Client: The site I want to cover on bacterial small ribosomal subunit protein uS15 is crowded with arginine and lysine. How does a minibinder hold on to so much positive charge?

The target sequence is: MALAKEIVESVTKEHQRGEKDTGSTEVQVALLTKKIEYLTEHLGRNKKDFGARRGLLKMVGQRRRLLRYLNNNDHAGYVGLVKKLGLKR

The starting binder is: SLEEVYKAIIDFLHRVLDKIEAEADKLPDDDPIAQELWDAYAIVYDLYQDYHMKALEYEEEMERRREEENQ

This is the structural model for those sequences.
């Protein structure tokens, strides 16, 4: 699922460690979180869309692996990001 | 220690989630087994998140206790 360009740019700027650091782990986690939120709302309206559900859970896995990488390499950054994004679990 | 227990649980659940995803991804979306595996994934993921939260809360509590001991 594609996010609006404006949203991608806003999330990227919010989570950059430098002006041109658009591929950082934190940016990728933030973008996945927005995609997950959007698809979760879609599935609330379309509970039997199994293709979308598979896609959602695969994005959850991608985010999980990035967060594990961040935690292993920058624990303080991991804690900050979890709190900033409100990752409740 | 409790920190070690939480980390062990999290590490184990992480591996389980990767394995469920890998096996479920081999199957067609409409396969009843694939649907069962994705159901299991969601349940295990919920537990995984709970233990991550517990580990963070425990870390914060131990930091508070360490600061109190150093006063």
């Amino acid at each position: 699922m594609a996010l609006a360009k404006e949203i991608v740019e806003s999330v990227t700027k919010e989570h950059q460690r430098g002006e041109k650091d658009t591929g950082s782990t934190e940016v990728q986690v933030a973008l996945l979180t927005k995609k997950i939120e959007y698809l979760t709302e879609h599935l609330g309206r379309n509970k039997k869309d199994f293709g979308a559900r598979r896609g959602l859970l695969k994005m959850v896995g991608q985010r999980r692996r990035l967060l594990r990488y961040l935690n292993n390499n920058d624990h303080a950054g991991y804690v900050g990001l979890v709190k900033k994004l409100g990752l409740k679990r | 220690s409790l920190e070690e227990v939480y980390k062990a649980i999290i590490d184990f659940l992480h591996r389980v989630l990767d394995k469920i995803e890998a096996e479920a991804d081999k199957l067609p979306d409409d396969d009843p087994i694939a649907q069962e595996l994705w159901d299991a994934y969601a349940i295990v993921y919920d537990l995984y998140q709970d233990y991550h939260m517990k580990a963070l809360e425990y870390e914060e509590e131990m930091e508070r206790r360490r600061e109190e001991e150093n006063q």

Consultant: Those side chains offer charged tips for salt bridges and hydrogen bonds, and hydrocarbon stems for packing. The starting binder meets them with two helices and the connecting loop. All structures and binding effects here come from a prediction model, not from laboratory measurement. Each design is compared with the baseline, the best one so far.

Client: Is predicted binding diminished by Q to D at binder position 49?

Consultant: Yes, greatly. Q49, on the second helix, rests against the target's R89. With aspartate, no reliable arrangement of the complex emerges. An acid near arginine sounds attractive, but the shorter, charged side chain may be unable to reproduce that packing.

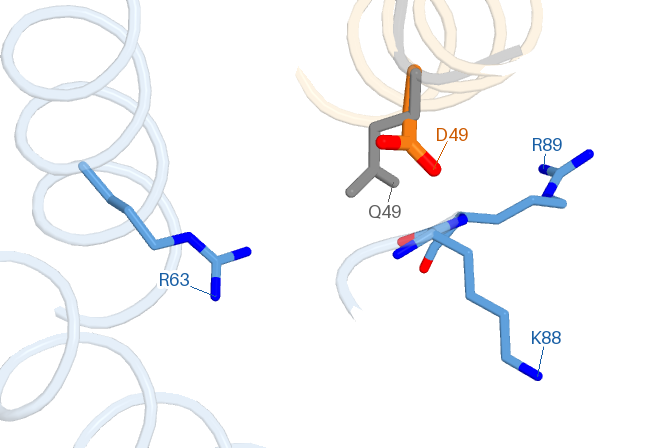
Q to D at position 49, with the old side chain gray, the new one orange, and target residues R63, K88 and R89 blue. These views use one predicted model apiece and draw its polar contacts as dashes; some don't hold up in repeat predictions, and the text doesn't count them.

Client: Would you expect Y to K at position 41 to help the binder engage?

Consultant: No, it should hinder engagement. Y41, on the second helix, lies against target L57 and hydrogen-bonds to R64 and the backbone of G61. Lysine puts a positive charge near R64, and the binder sits differently. Repulsion and the missing ring probably both contribute.

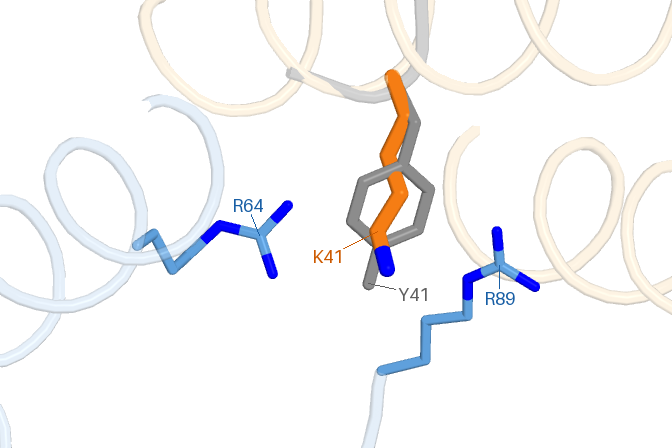
Y to K at position 41 near target R64 and R89, with the old binder laid onto the new pose.

Client: Quick check on D to T at position 25: gain, loss, or wash?

Consultant: A large predicted loss. D25, on the first helix, forms salt bridges with target R54 and K58 and also leans on K58. Neutral threonine cannot make those bridges, which may be why the binder's placement becomes uncertain.

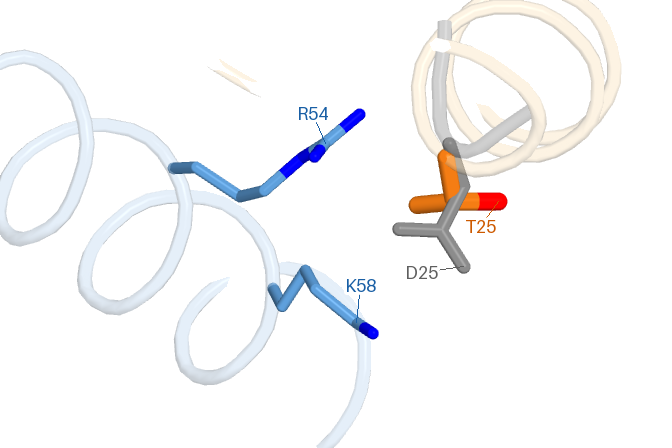
D to T at position 25, overlaid on the earlier pose beside target R54 and K58.

Client: If the binder carried D to N at position 18, would its predicted binding get stronger?

Consultant: No, it is predicted to weaken sharply. D18, on the first helix, pairs with target R64 and R65. Asparagine has nearly the same shape without the charge, and it leaves no trustworthy pose, suggesting that the charge matters.

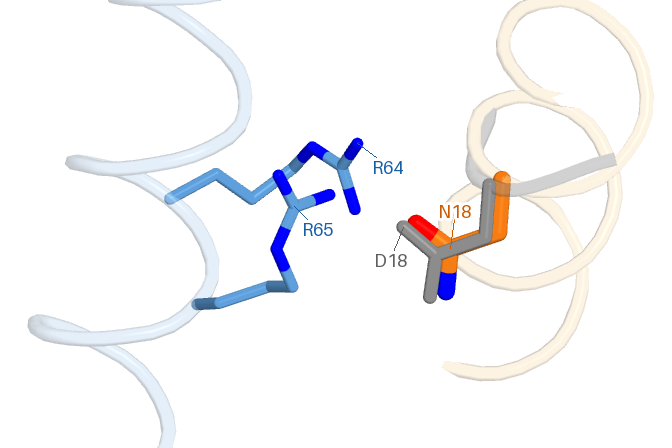
D to N at position 18, overlaid on the earlier pose beside target R64 and R65.

Client: Would swapping the baseline for the design with M to F at position 53 improve our hit?

Consultant: No, it is a predicted setback. M53, on the second helix, contacts K88 in a target loop. Phenylalanine keeps that contact and adds target L87, while binder L56 meets target V82. The extra packing doesn't explain the decline.

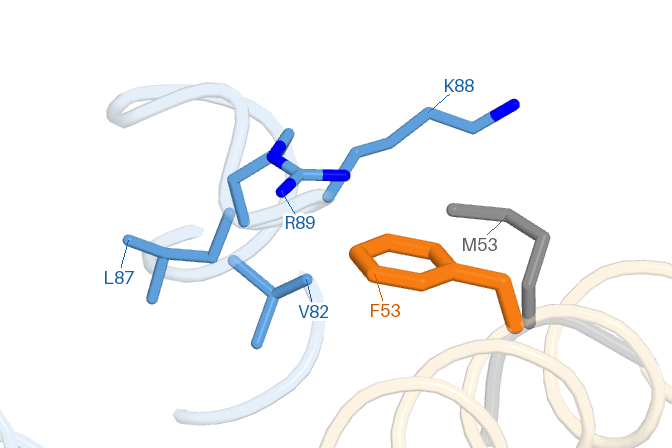
M to F at position 53, with target V82, L87, K88 and R89.

Client: Is modelled binding diminished with M to L at position 53?

Consultant: Yes, severely. The binder adopts another pose, with residue 53 against target L57 and K58 instead of K88. Since both leucine and phenylalanine fall short, methionine's flexible, unbranched chain may suit this spot in a way that hydrophobicity alone does not.

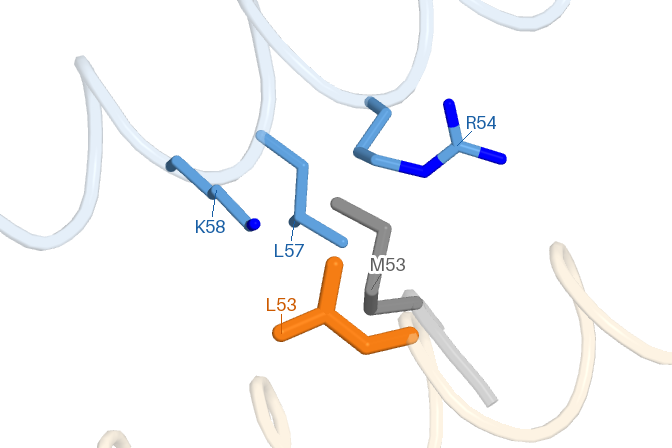
M to L at position 53 near target R54, L57 and K58, with the old binder laid onto the new pose.

Client: Would you expect E to D at position 59 to help?

Consultant: No, I expect it to hinder binding. E59, far along the second helix, lies against target H75 and hydrogen-bonds to it. Aspartate retains the charge but only grazes H75, so being a carbon shorter probably costs it the necessary reach.

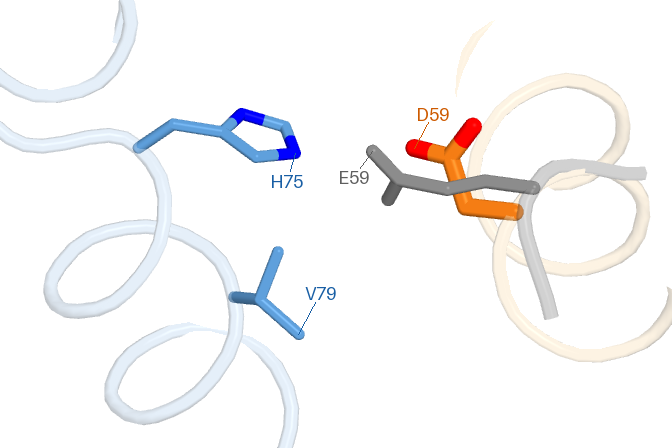
E to D at position 59, with target H75 and V79.

Client: Gain, loss, or wash for D to Q at position 25?

Consultant: A predicted loss. The salt bridges to target R54 and K58 disappear, glutamine finds no lasting partner, and the binder shifts. Both neutral replacements do worse than aspartate, which points to a need for negative charge here.

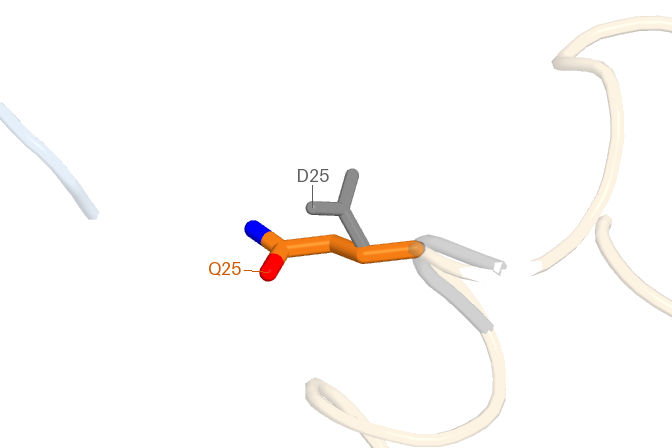
D to Q at position 25, with the old binder laid onto the new pose and no target residue near enough to draw.

Client: With D to W at position 29, would modelled binding get stronger?

Consultant: No, it is expected to weaken. D29, in the binder's loop, forms a salt bridge with target R54, whereas tryptophan contacts target H75. Binder Y45 gains packing against R64, but binder H14, E21 and E59 lose interactions with target R65, R64 and H75, respectively. This loop mutation seems to disturb both helices' contacts.

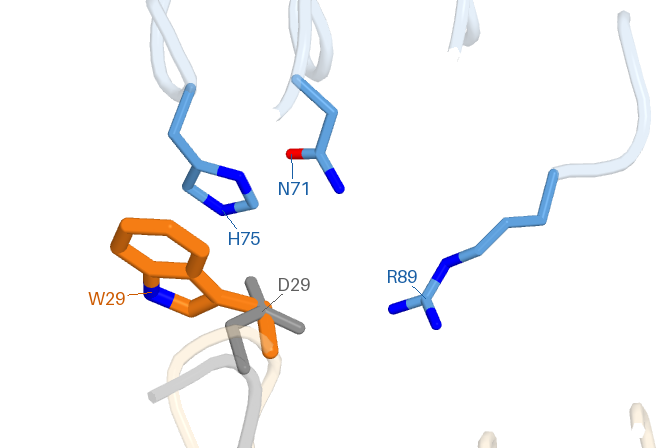
D to W at position 29 near target N71, H75 and R89, with the old binder laid onto the new pose.

Client: Would adopting D to S at position 11 improve on the baseline?

Consultant: No, the prediction is a major setback. D11, on the first helix, makes a salt bridge with target R68, which serine hardly reaches. Binder H14 also loses its packing against target R65, so the acid may help seat this whole stretch of helix.

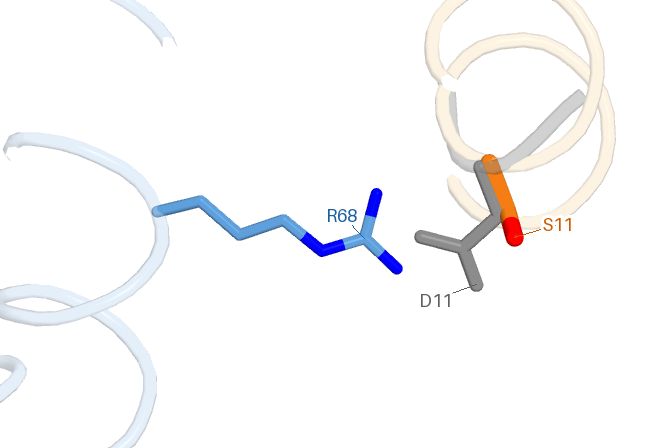
D to S at position 11, with target R68.

Client: Is computed binding diminished by H to E at position 14?

Consultant: Yes, so the starting binder remains the baseline. H14, on the first helix, hydrogen-bonds to target R64 and lies against R65 and R68. Glutamate packs and pairs with R68, but binder D11 loses its own bridge there, and binder Y41 loses its hydrogen bond to R64. New contacts from binder D46 and Q49 to target K88 apparently don't compensate. The added acid may simply compete with D11.

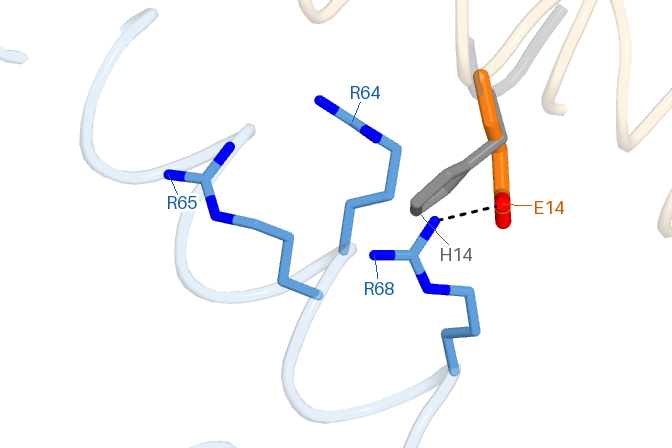
H to E at position 14, with target R64, R65 and R68.

Client: Would you expect H to F at position 14 to help engagement?

Consultant: Yes, it is predicted to help, and this design becomes the baseline. Phenylalanine gives up histidine's hydrogen bonding and nestles against target R64, R65 and R68, while binder D29 gains contact with target F50. A nonpolar ring plausibly suits the arginine stems and leaves their tips available to nearby acids.

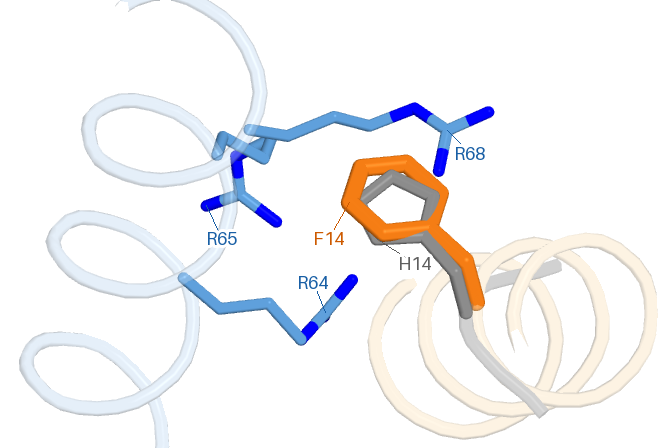
H to F at position 14, with target R64, R65 and R68.

Client: Quick check on D to Q at position 18: gain, loss, or wash?

Consultant: A heavy predicted loss against the new baseline. Glutamine cannot replace aspartate's salt bridges to target R64 and R65, and the binder has no dependable placement. Short and long amides both fare badly, strengthening the case for charge.

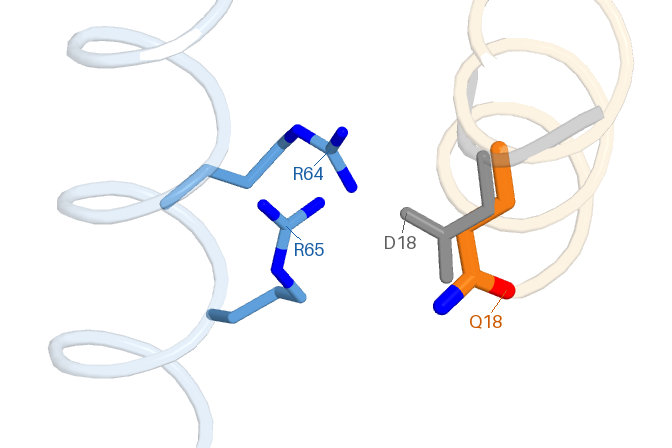
D to Q at position 18, overlaid on the earlier pose beside target R64 and R65.

Client: If the binder carried E to D at position 3, would predicted binding strengthen?

Consultant: No, it should stay about the same, and the mutation is not kept. This position is early in the first helix, where neither acid makes a persistent contact with the target.

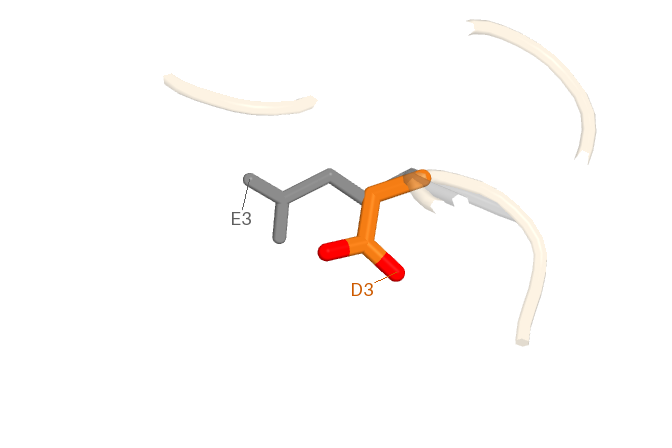
E to D at position 3, with no target residue near enough to draw.

Client: Would trading the baseline for the design with L to Y at position 56 improve our hit?

Consultant: Yes, it is a predicted improvement, carried forward along with F14. L56, on the second helix, touches target V79, while tyrosine lies against R89 instead. Its broad ring may offer arginine a better surface. That apparently outweighs losing a backbone hydrogen bond between binder W38 and target R53, binder H52's hydrogen bond to target Y78, and binder M53's packing against K88.

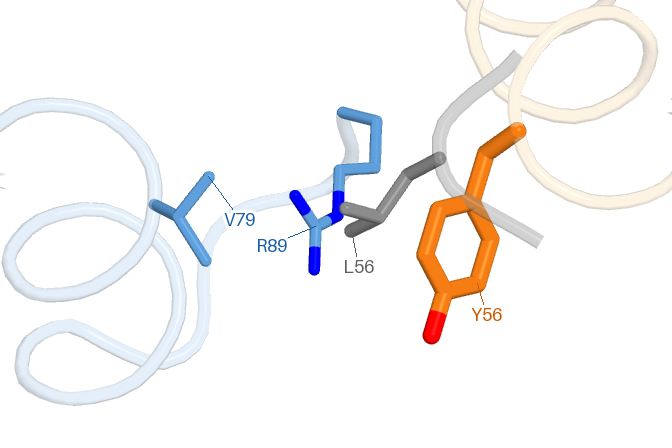
L to Y at position 56, with target V79 and R89.

Client: Is predicted binding diminished with H to E at position 52?

Consultant: Yes, and the baseline stands. H52, on the second helix, now rests against target R89, whereas glutamate merely brushes target Y78. Farther away, binder E21 loses its bridge to R64, and binder D29 loses contact with target F50 and G51. The ring's packing seems more useful here than another negative charge.

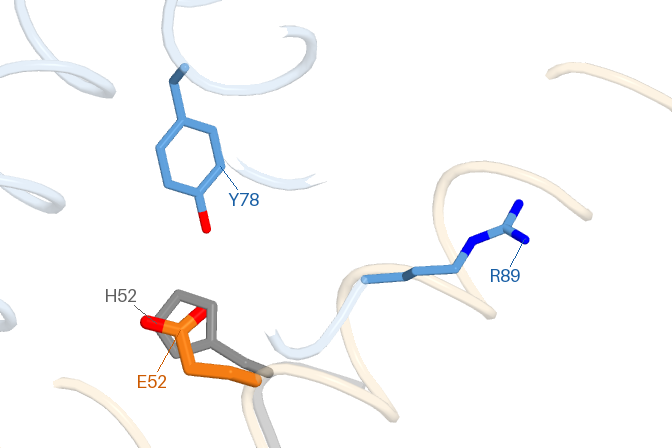
H to E at position 52, with target Y78 and R89.

Client: On this baseline, would you expect E to D at position 3 to help?

Consultant: No, predicted engagement seems unaffected, so E3 stays. Again, neither side chain has a steady partner on the target, which probably makes its length unimportant.

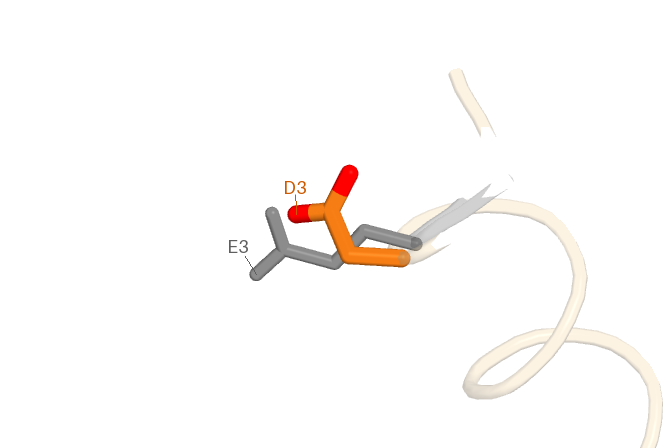
E to D at position 3, with no target residue within drawing range.

Client: Which design comes out best overall?

Consultant: The one combining H to F at position 14 with L to Y at position 56. Its predicted binding is far better than the starting binder's, and its interface is modelled with confidence.

Its sequence is: SLEEVYKAIIDFLFRVLDKIEAEADKLPDDDPIAQELWDAYAIVYDLYQDYHMKAYEYEEEMERRREEENQ

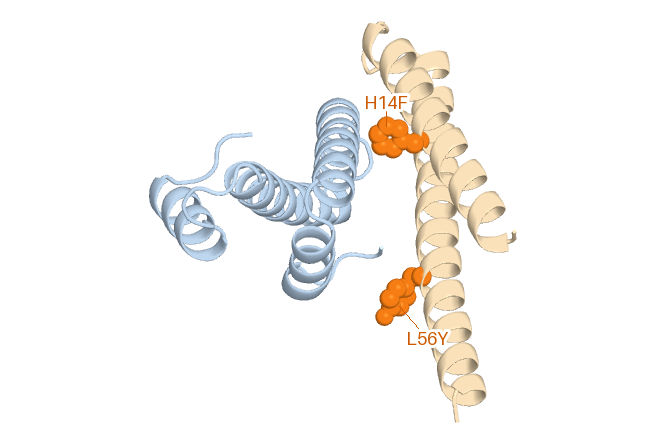
The whole final complex, with the target pale blue, the binder pale orange, and side chains that differ from the start as orange spheres.

Client: So what does this target want from a binder?

Consultant: The predictions favor a row of acids on the binder's first helix, each facing basic target residues: D11 with R68, D18 and E21 with R64 and R65, and D25 with R54 and K58. The evidence is strongest at positions 11, 18 and 25, where every neutral replacement tried lowers predicted binding. D29 in the loop also pairs with R54 and is preferred to tryptophan.

They also favor rings against the target's arginines: binder F14 against R64, R65 and R68, and binder H52 and Y56 against R89. Binder Y41 covers target L57 and hydrogen-bonds to R64. Binder W38, Y45 and Y48 add packing, and D39 and D50 pair with target R53 and K88, though no mutation tests those positions.

The predictions argue against removing the paired acids, placing lysine beside target R64, or assuming that a similar side chain is harmless, as positions 53 and 59 show. They also discourage adding acids just because the target is positive, since doing so at 14, 49 or 52 weakens modelled binding. The favored binder keeps its established salt bridges and uses aromatic side chains to pack against the arginines.